# Tuning a minibinder against archaemetzincin

The surface this binder covers on archaemetzincin, an archaeal metalloprotease, includes an exposed loop with aromatic side chains, a helix bearing positive charges, and a neighboring stretch of strands bordered by histidines. The 75-residue minibinder lays its second and third helices against the loop and helix, and extends its C-terminal tail along the strands.

Target sequence: MIPDGEAGRALKPALSIFPGMRLALFHDRRSMADVACLKAALEDCYGTFGLRVEERGYLYVPFQGQKLNAAMLLKHLDRTVEREKVLWLLSSELFYPGIGAVFGCCTDRVALLDSRLDPEVLAKEARHEVGHLLGLGHCQKTCVMSLSQTEERAREKPSRLCDSCAARLRSEISL

Starting binder: MERKFEILLRVVKRFIKENNIEDPEDIENLLEFALGFLEENPDITDEEEFEEELTDHLDYFVKEVLKAGDLEVYI

This is the structural model for those sequences.
């Protein structure tokens, strides 16, 4: 329950249990060690908006390769886990046809993330993908929602939302 | 093990032919999906059960993943 200082919101003290504020976090065979850290990082960033991360455990990766086709995996994830918002940690290089190598990608509901990223970068990119799942677009400001195509760029951007994106997210969730 | 792989190849070839899969990338993805099934299901020892479940697995892949329309995606 969100306590004091939110008198205008006291009408709904259990906002964190609304379906749109739950994230199912899955991992592959090699990324289990990243789960607790990412759950903490995501809830630190989005918990004030009511996000709750649910550790769902292992989800089998049905492809055999050093590089995984992200477009195929997104479709598979979409069909395998219905109705929930999902983040799937994969200890493999991801590529998206027509774009190339990506750290992660998502739809409005399901997301993939390359867990081999450096821990600092991994946390930021997890926050980035989950921002998309919560309805945010890319941001041109100093913001975790800014596009990062290299680890160097990802290290340079902040780990948190800018005020504009935070305000937008509050507006979307209050409905 | 060796027999399951032979069944796998036969089923994959059948799917390629019956679904007119011609793109080499699609063929590779179908094979990788089938190999993933083999890796995840080492406990299926009955050959008829293995073939039946593999067939269902590949039918799902072709219909819901390979032929499904593109999703709206963010990077």
């Amino acid at each position: 329950m969100i306590p004091d200082g939110e008198a205008g919101r006291a009408l709904k003290p259990a906002l964190s249990i609304f379906p749109g504020m739950r994230l199912a976090l899955f991992h592959d065979r090699r990324s289990m060690a990243d789960v607790a850290c990412l759950k903490a990082a995501l809830e630190d960033c989005y918990g004030t908006f009511g996000l709750r991360v649910e550790e769902r455990g292992y989800l089998y990766v049905p492809f055999q390769g050093q590089k995984l086709n992200a477009a195929m995996l997104l479709k598979h994830l979409d069909r395998t886990v219905e109705r929930e918002k999902v983040l799937w940690l994969l200890s493999s290089e991801l590529f998206y046809p027509g774009i190339g190598a990506v750290f992660g990608c998502c739809t409005d509901r399901v997301a993939l993330l390359d867990s081999r990223l450096d821990p600092e970068v991994l946390a930021k990119e997890a926050r980035h993908e989950v921002g998309h799942l919560l309805g945010l677009g890319h941001c041109q400001k100093t913001c975790v929602m800014s596009l990062s195509q290299t680890e160097e760029r990802a290290r340079e951007k902040p780990s948190r939302l800018c005020d504009s994106c935070a305000a937008r997210l509050r507006s979307e969730i209050s409905l | 093990m060796e027999r399951k792989f032979e069944i796998l190849l036969r089923v994959v070839k059948r799917f390629i032919k019956e679904n007119n899969i011609e793109d080499p990338e699609d063929i590779e993805n179908l094979l990788e999906f089938a190999l993933g099934f083999l890796e995840e299901n080492p406990d299926i020892t009955d050959e008829e059960e293995f073939e039946e479940e593999l067939t269902d697995h590949l039918d799902y892949f072709v219909k819901e993943v390979l032929k499904a329309g593109d999703l709206e995606v963010y990077i």

All structures and outcomes here are computed, not measured. Each trial makes a mutation in the binder and compares it with the reference, the best design up to that point.

## 1. Glu40Asp

From what the model says, Glu40Asp likely diminishes binding a great deal. Glu40, on the binder's second helix, forms a salt bridge with target Arg29 and rests against target Tyr60. Aspartate keeps both interactions and adds a hydrogen bond to target Tyr58, so the contacts do not explain the drop. The shorter side chain may make them with poorer geometry.

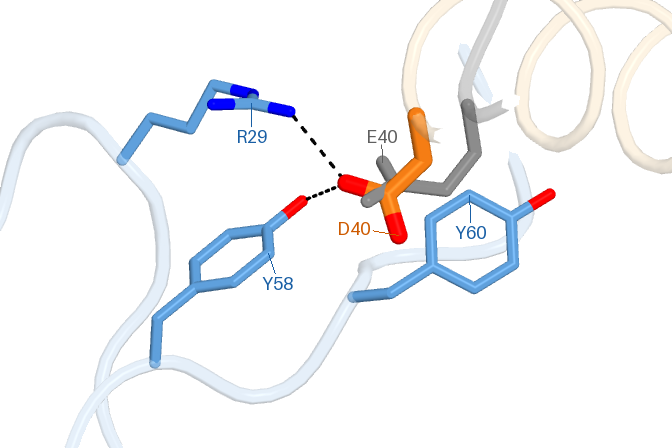
Glu40Asp beside target Arg29, Tyr58 and Tyr60, with the old side chain gray, the new one orange and target residues blue. These views use one predicted model apiece and draw its polar contacts as dashes; the text counts only contacts that most of the models share.

## 2. Gly36Phe

Honestly, the Gly36Phe mutant looks like a big step backward in the prediction. Binder Gly36, a turn earlier on the same helix, hydrogen-bonds through its backbone to target Tyr60. With phenylalanine, the model cannot place the binder reliably. Glycine probably permits a close approach that a bulky ring obstructs.

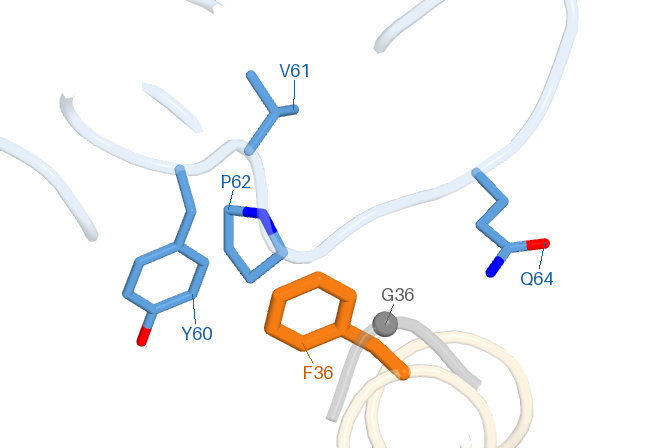
Gly36Phe with target Tyr60, Val61, Pro62 and Gln64.

## 3. Tyr74Asp

Against the target, the Tyr74Asp variant is predicted to perform far worse than the reference. In the binder's tail, Tyr74 makes a backbone-to-backbone hydrogen bond with target Cys106 and lies against Cys106, Thr107 and His132. The variant yields no trustworthy bound arrangement. A short, negative side chain may be costly to tuck into this site.

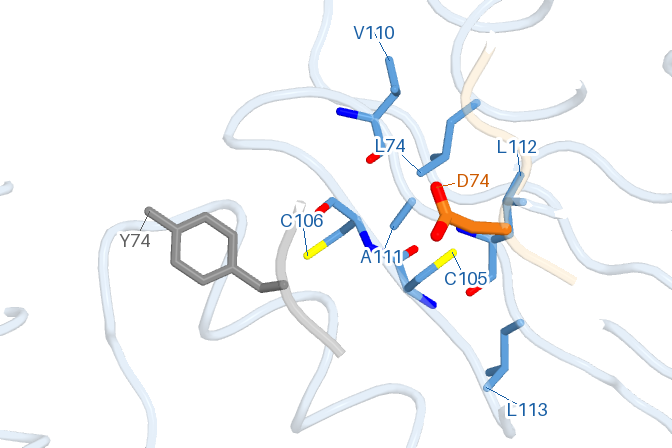
Tyr74Asp laid onto the earlier design's pose, with target Leu74, Cys105, Cys106 and Val110 through Leu113.

## 4. Glu40Met

The predicted effect of Glu40Met on binding is detrimental. Methionine still leans on target Tyr60, but it has no charge to pair with target Arg29. Losing that salt bridge is the likely cost. The penalty is smaller than with aspartate, hinting that length matters as well as charge.

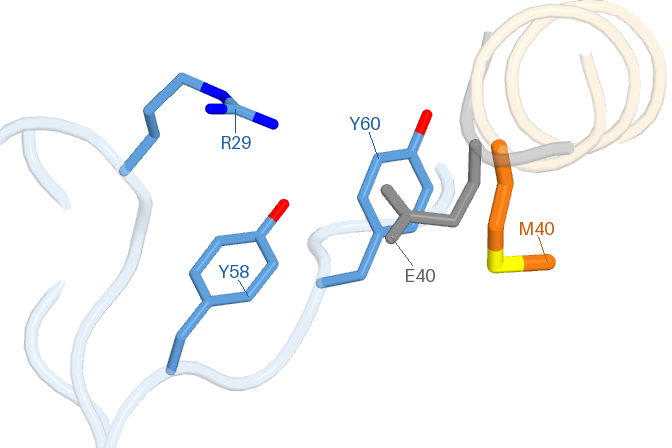
Glu40Met with target Arg29, Tyr58 and Tyr60.

## 5. Glu32Gln

For Glu32Gln, the computed binding outlook is positive. Binder Glu32, on the second helix, sits against target Phe63 and Gln64. Glutamine keeps these contacts and gains a backbone-to-backbone hydrogen bond with target Gln64. Elsewhere, binder Phe33 leaves target His76, and binder Glu39 loses its hydrogen bond to target Gln64.

The glutamate has no salt bridge to give up, so a neutral amide of the same length may settle more easily against this loop. This variant becomes the reference.

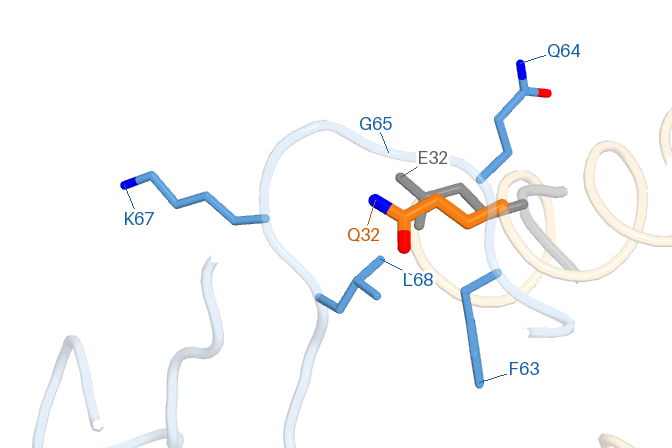
Glu32Gln with target Phe63, Gln64, Gly65, Lys67 and Leu68.

## 6. Glu64Arg

Introduced into this binder, Glu64Arg is a predicted setback for binding. Glu64, on the binder's third helix, forms a salt bridge with target Arg79. Arginine still touches that residue and makes a backbone hydrogen bond to it, but puts two positive charges side by side. Other contacts come and go, including the loss of binder Ile75's hydrogen bond to target His128. Trading attraction for repulsion is the simplest explanation.

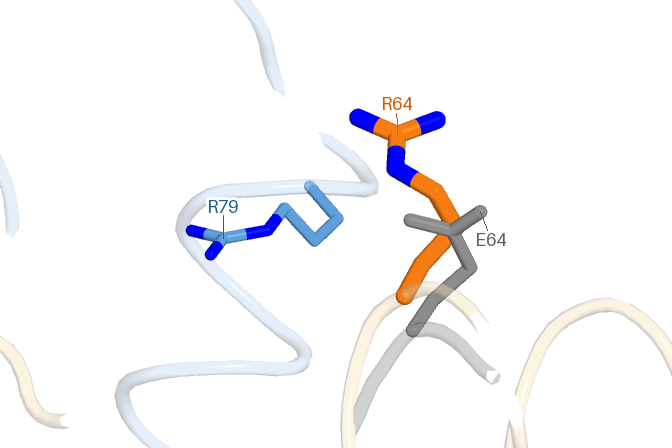
Glu64Arg next to target Arg79.

## 7. Tyr74Arg

Going by the model, Tyr74Arg likely leaves binding about the same. Arginine keeps the backbone hydrogen bond to target Cys106 and the contact with His132, though it no longer packs against Cys106 or Thr107. An aromatic ring thus seems dispensable: arginine's long chain and flat tip may substitute where aspartate cannot. With no clear gain, the reference keeps tyrosine.

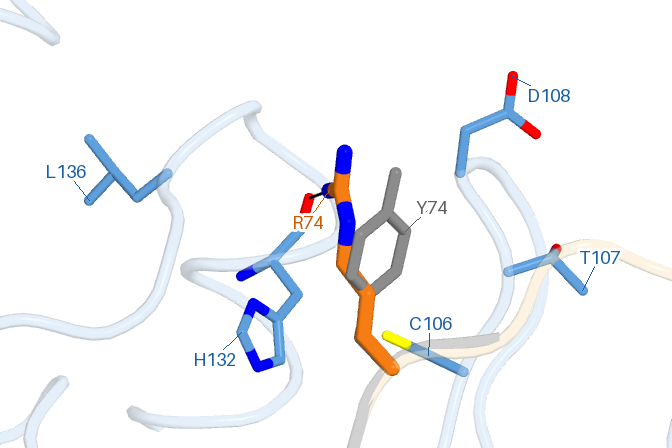
Tyr74Arg with target Cys106, Thr107, Asp108, His132 and Leu136.

## 8. Gln32Asn

The Gln32Asn mutant looks like a step backward in the model. Asparagine offers the same amide on a chain one carbon shorter. It only grazes target Pro62, Phe63 and Gln64, and the backbone hydrogen bond to Gln64 disappears. The amide apparently helps only with enough reach.

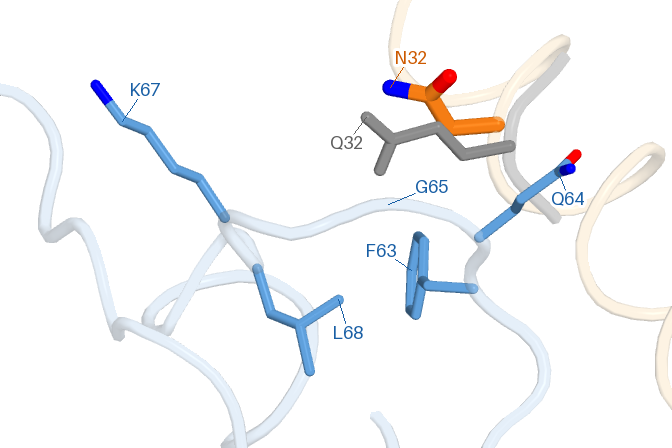
Gln32Asn with target Phe63, Gln64, Gly65, Lys67 and Leu68.

## 9. Asp70Ser

Against the target, the Asp70Ser variant is expected to perform worse than the reference. Asp70, in the binder's tail, forms a salt bridge with target Lys75, whereas serine finds no lasting partner. The second helix also rearranges its contacts: binder Phe33, Gly36 and Glu39 regain earlier ones, while Gln32 and Leu35 lose some with the target loop. The salt bridge plausibly helps hold the tail in place.

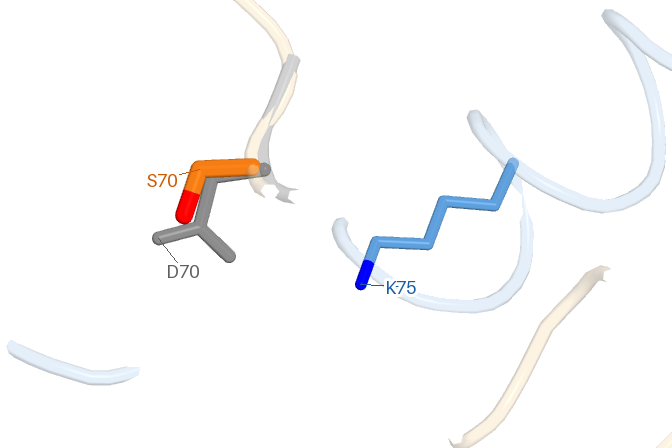
Asp70Ser near target Lys75.

## 10. Glu40Ser

The computed effect of Glu40Ser on binding is strongly detrimental. In the current reference, binder Glu40 pairs with target Arg29, hydrogen-bonds to Tyr58 and lies against both Tyr58 and Tyr60. Serine retains only the contact with target Tyr60, and binder Gln32 loses its hold on target Gln64. Taken with aspartate and methionine, this suggests the site needs both reach and negative charge.

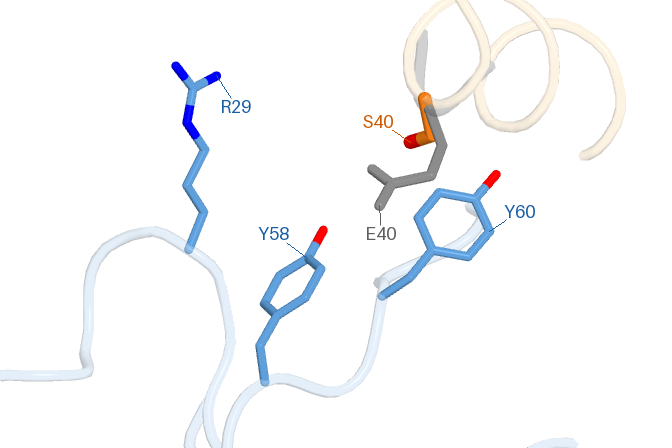
Glu40Ser with target Arg29, Tyr58 and Tyr60.

## 11. Tyr60Phe

For Tyr60Phe, the predicted binding outlook is sharply negative. The binder's own Tyr60, on its third helix, hydrogen-bonds to target His76 and rests against His76 and Arg79. Phenylalanine lacks only the hydroxyl, yet the model no longer settles on a convincing complex. That hydrogen bond is probably an important anchor.

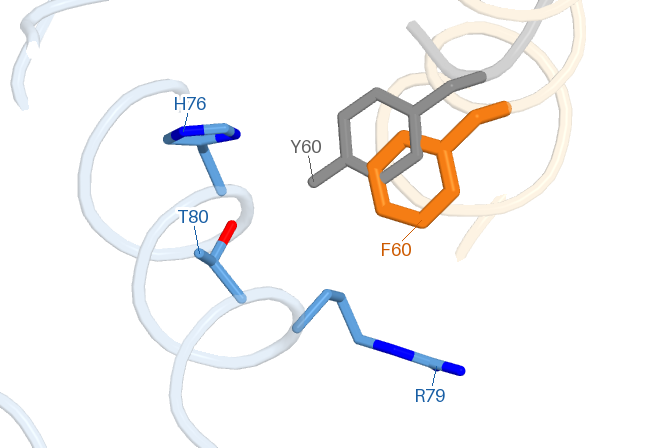
Binder Tyr60Phe with target His76, Arg79 and Thr80.

## 12. Phe33Tyr

In this binder, Phe33Tyr is a major setback for predicted binding. Phe33, on the second helix, nestles against target Pro62 and Phe63, and tyrosine does likewise. Binder Tyr60 stops packing against target Arg79, while binder Glu64 gains a backbone hydrogen bond to it. These modest shifts hardly explain so large a loss. The added hydroxyl may fit poorly in a snug, mostly nonpolar spot.

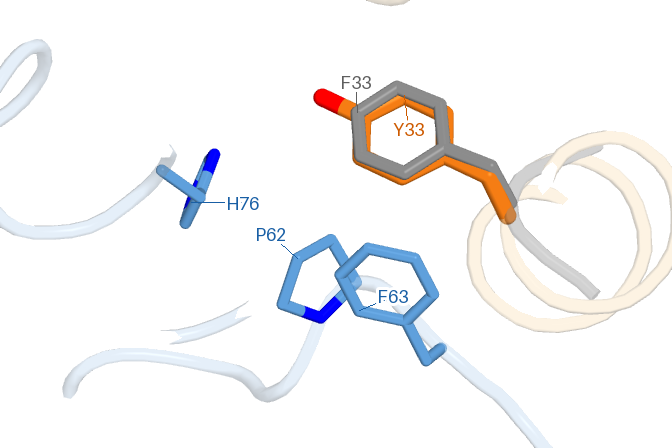
Phe33Tyr with target Pro62, Phe63 and His76.

## 13. Phe33Trp

From what the model says, Phe33Trp likely weakens binding. Tryptophan keeps the contacts with target Pro62 and Phe63 and reaches His76, but binder Phe61 loses touch with target Phe63. The larger ring may crowd its neighbor. Both enlargements at this position fare worse than phenylalanine, the hydroxyl-bearing one more so.

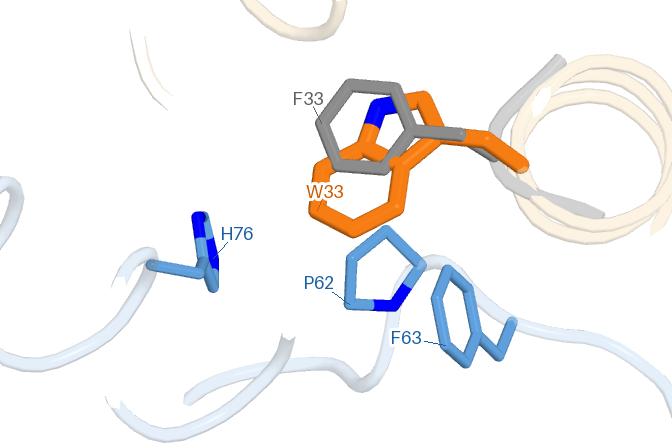
Phe33Trp with target Pro62, Phe63 and His76.

## 14. Tyr74Trp

Honestly, the modelled Tyr74Trp mutant looks like a step backward. Tryptophan preserves the interactions with target Cys106 and His132, and trades Thr107 for Gly137 and His138. Next door, binder Ile75 gains contact with target Tyr96 but loses its backbone hydrogen bond to His128. Binder Gln32 also slips off target Phe63. The broad ring may nudge the tail out of position, which the more flexible arginine could avoid.

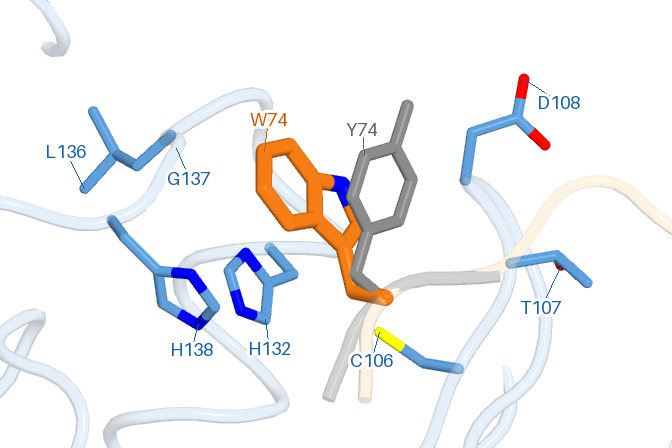
Tyr74Trp with target Cys106, Thr107, Asp108, His132, Leu136, Gly137 and His138.

## 15. Gln32Val

The Gln32Val variant is predicted to perform worse against the target than the reference. Valine still touches target Phe63 and Gln64, but the backbone hydrogen bond to Gln64 is gone. Because that bond uses main-chain atoms, the side chain presumably acts indirectly, by setting how the helix meets the loop. Valine is also short and branched, which suits a helix less well than glutamine.

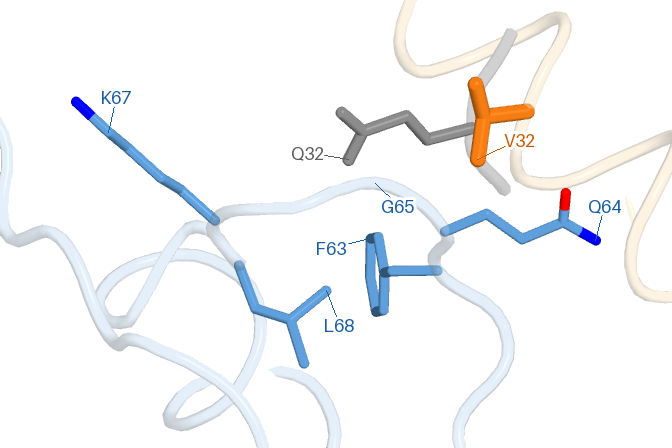
Gln32Val with target Phe63, Gln64, Gly65, Lys67 and Leu68.

## 16. Gly69Pro

The predicted effect of Gly69Pro on binding is favorable. Binder position 69 lies in the loop after the third helix, and either residue only brushes target Lys75. The changes occur elsewhere: binder Val65 gains a backbone hydrogen bond to target Lys75, and binder Gln32 now touches target Gly65 and hydrogen-bonds to the backbone of Lys67. Binder Tyr60 no longer packs against target Arg79.

Proline restricts backbone motion, so it may hold the tail in a shape suited to binding. This variant becomes the reference.

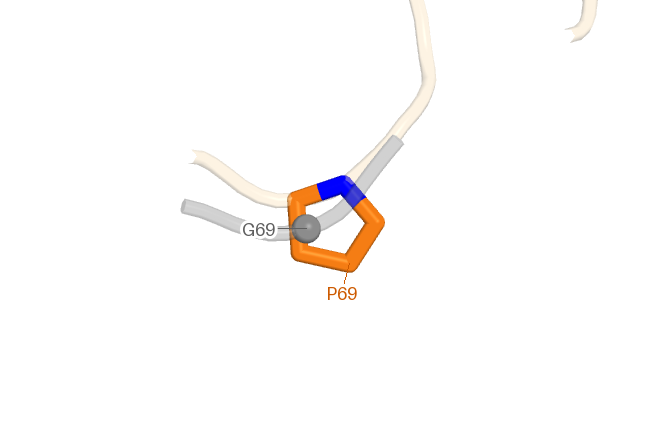
Gly69Pro, with no target residue close enough to be drawn.

## What the predictions favor

The best design overall is Glu32Gln/Gly69Pro. It has a confidently modelled interface and is predicted to bind far better than the starting binder.

Final binder: MERKFEILLRVVKRFIKENNIEDPEDIENLLQFALGFLEENPDITDEEEFEEELTDHLDYFVKEVLKAPDLEVYI

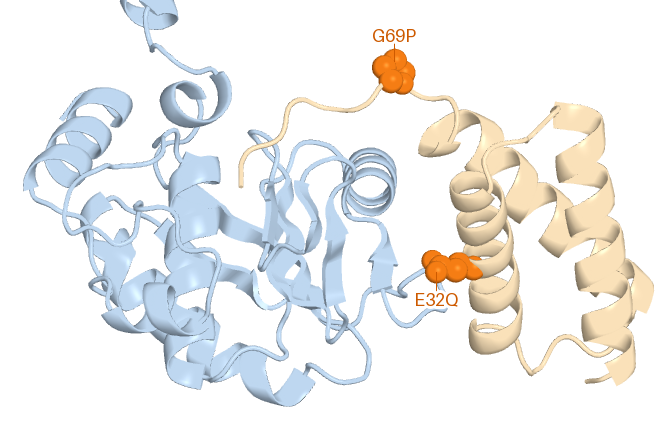
The whole final complex, with the target pale blue, the binder pale orange and the side chains that differ from the start as orange spheres.

The predictions favor acidic binder residues opposite the target's positive charges: Glu40 for Arg29, Glu64 for Arg79 and Asp70 for Lys75. Around the target loop, they favor a long, neutral glutamine at binder position 32, phenylalanine at 33, and glycine rather than a bulky ring at 36. Binder Tyr60 appears to need its hydroxyl for target His76.

In the binder's tail, proline is preferred to glycine at 69, and either tyrosine or arginine serves at 74, whose backbone pairs with target Cys106. Binder Phe61, Val65, Leu71, Val73 and Ile75 supply nonpolar contacts, though no trial tests them.

The changes to avoid, according to these predictions, are shortening binder positions 32 or 40, removing the salt bridges, placing a positive charge against target Arg79, enlarging 33 or 36, dropping the hydroxyl at 60, and putting aspartate or tryptophan at 74.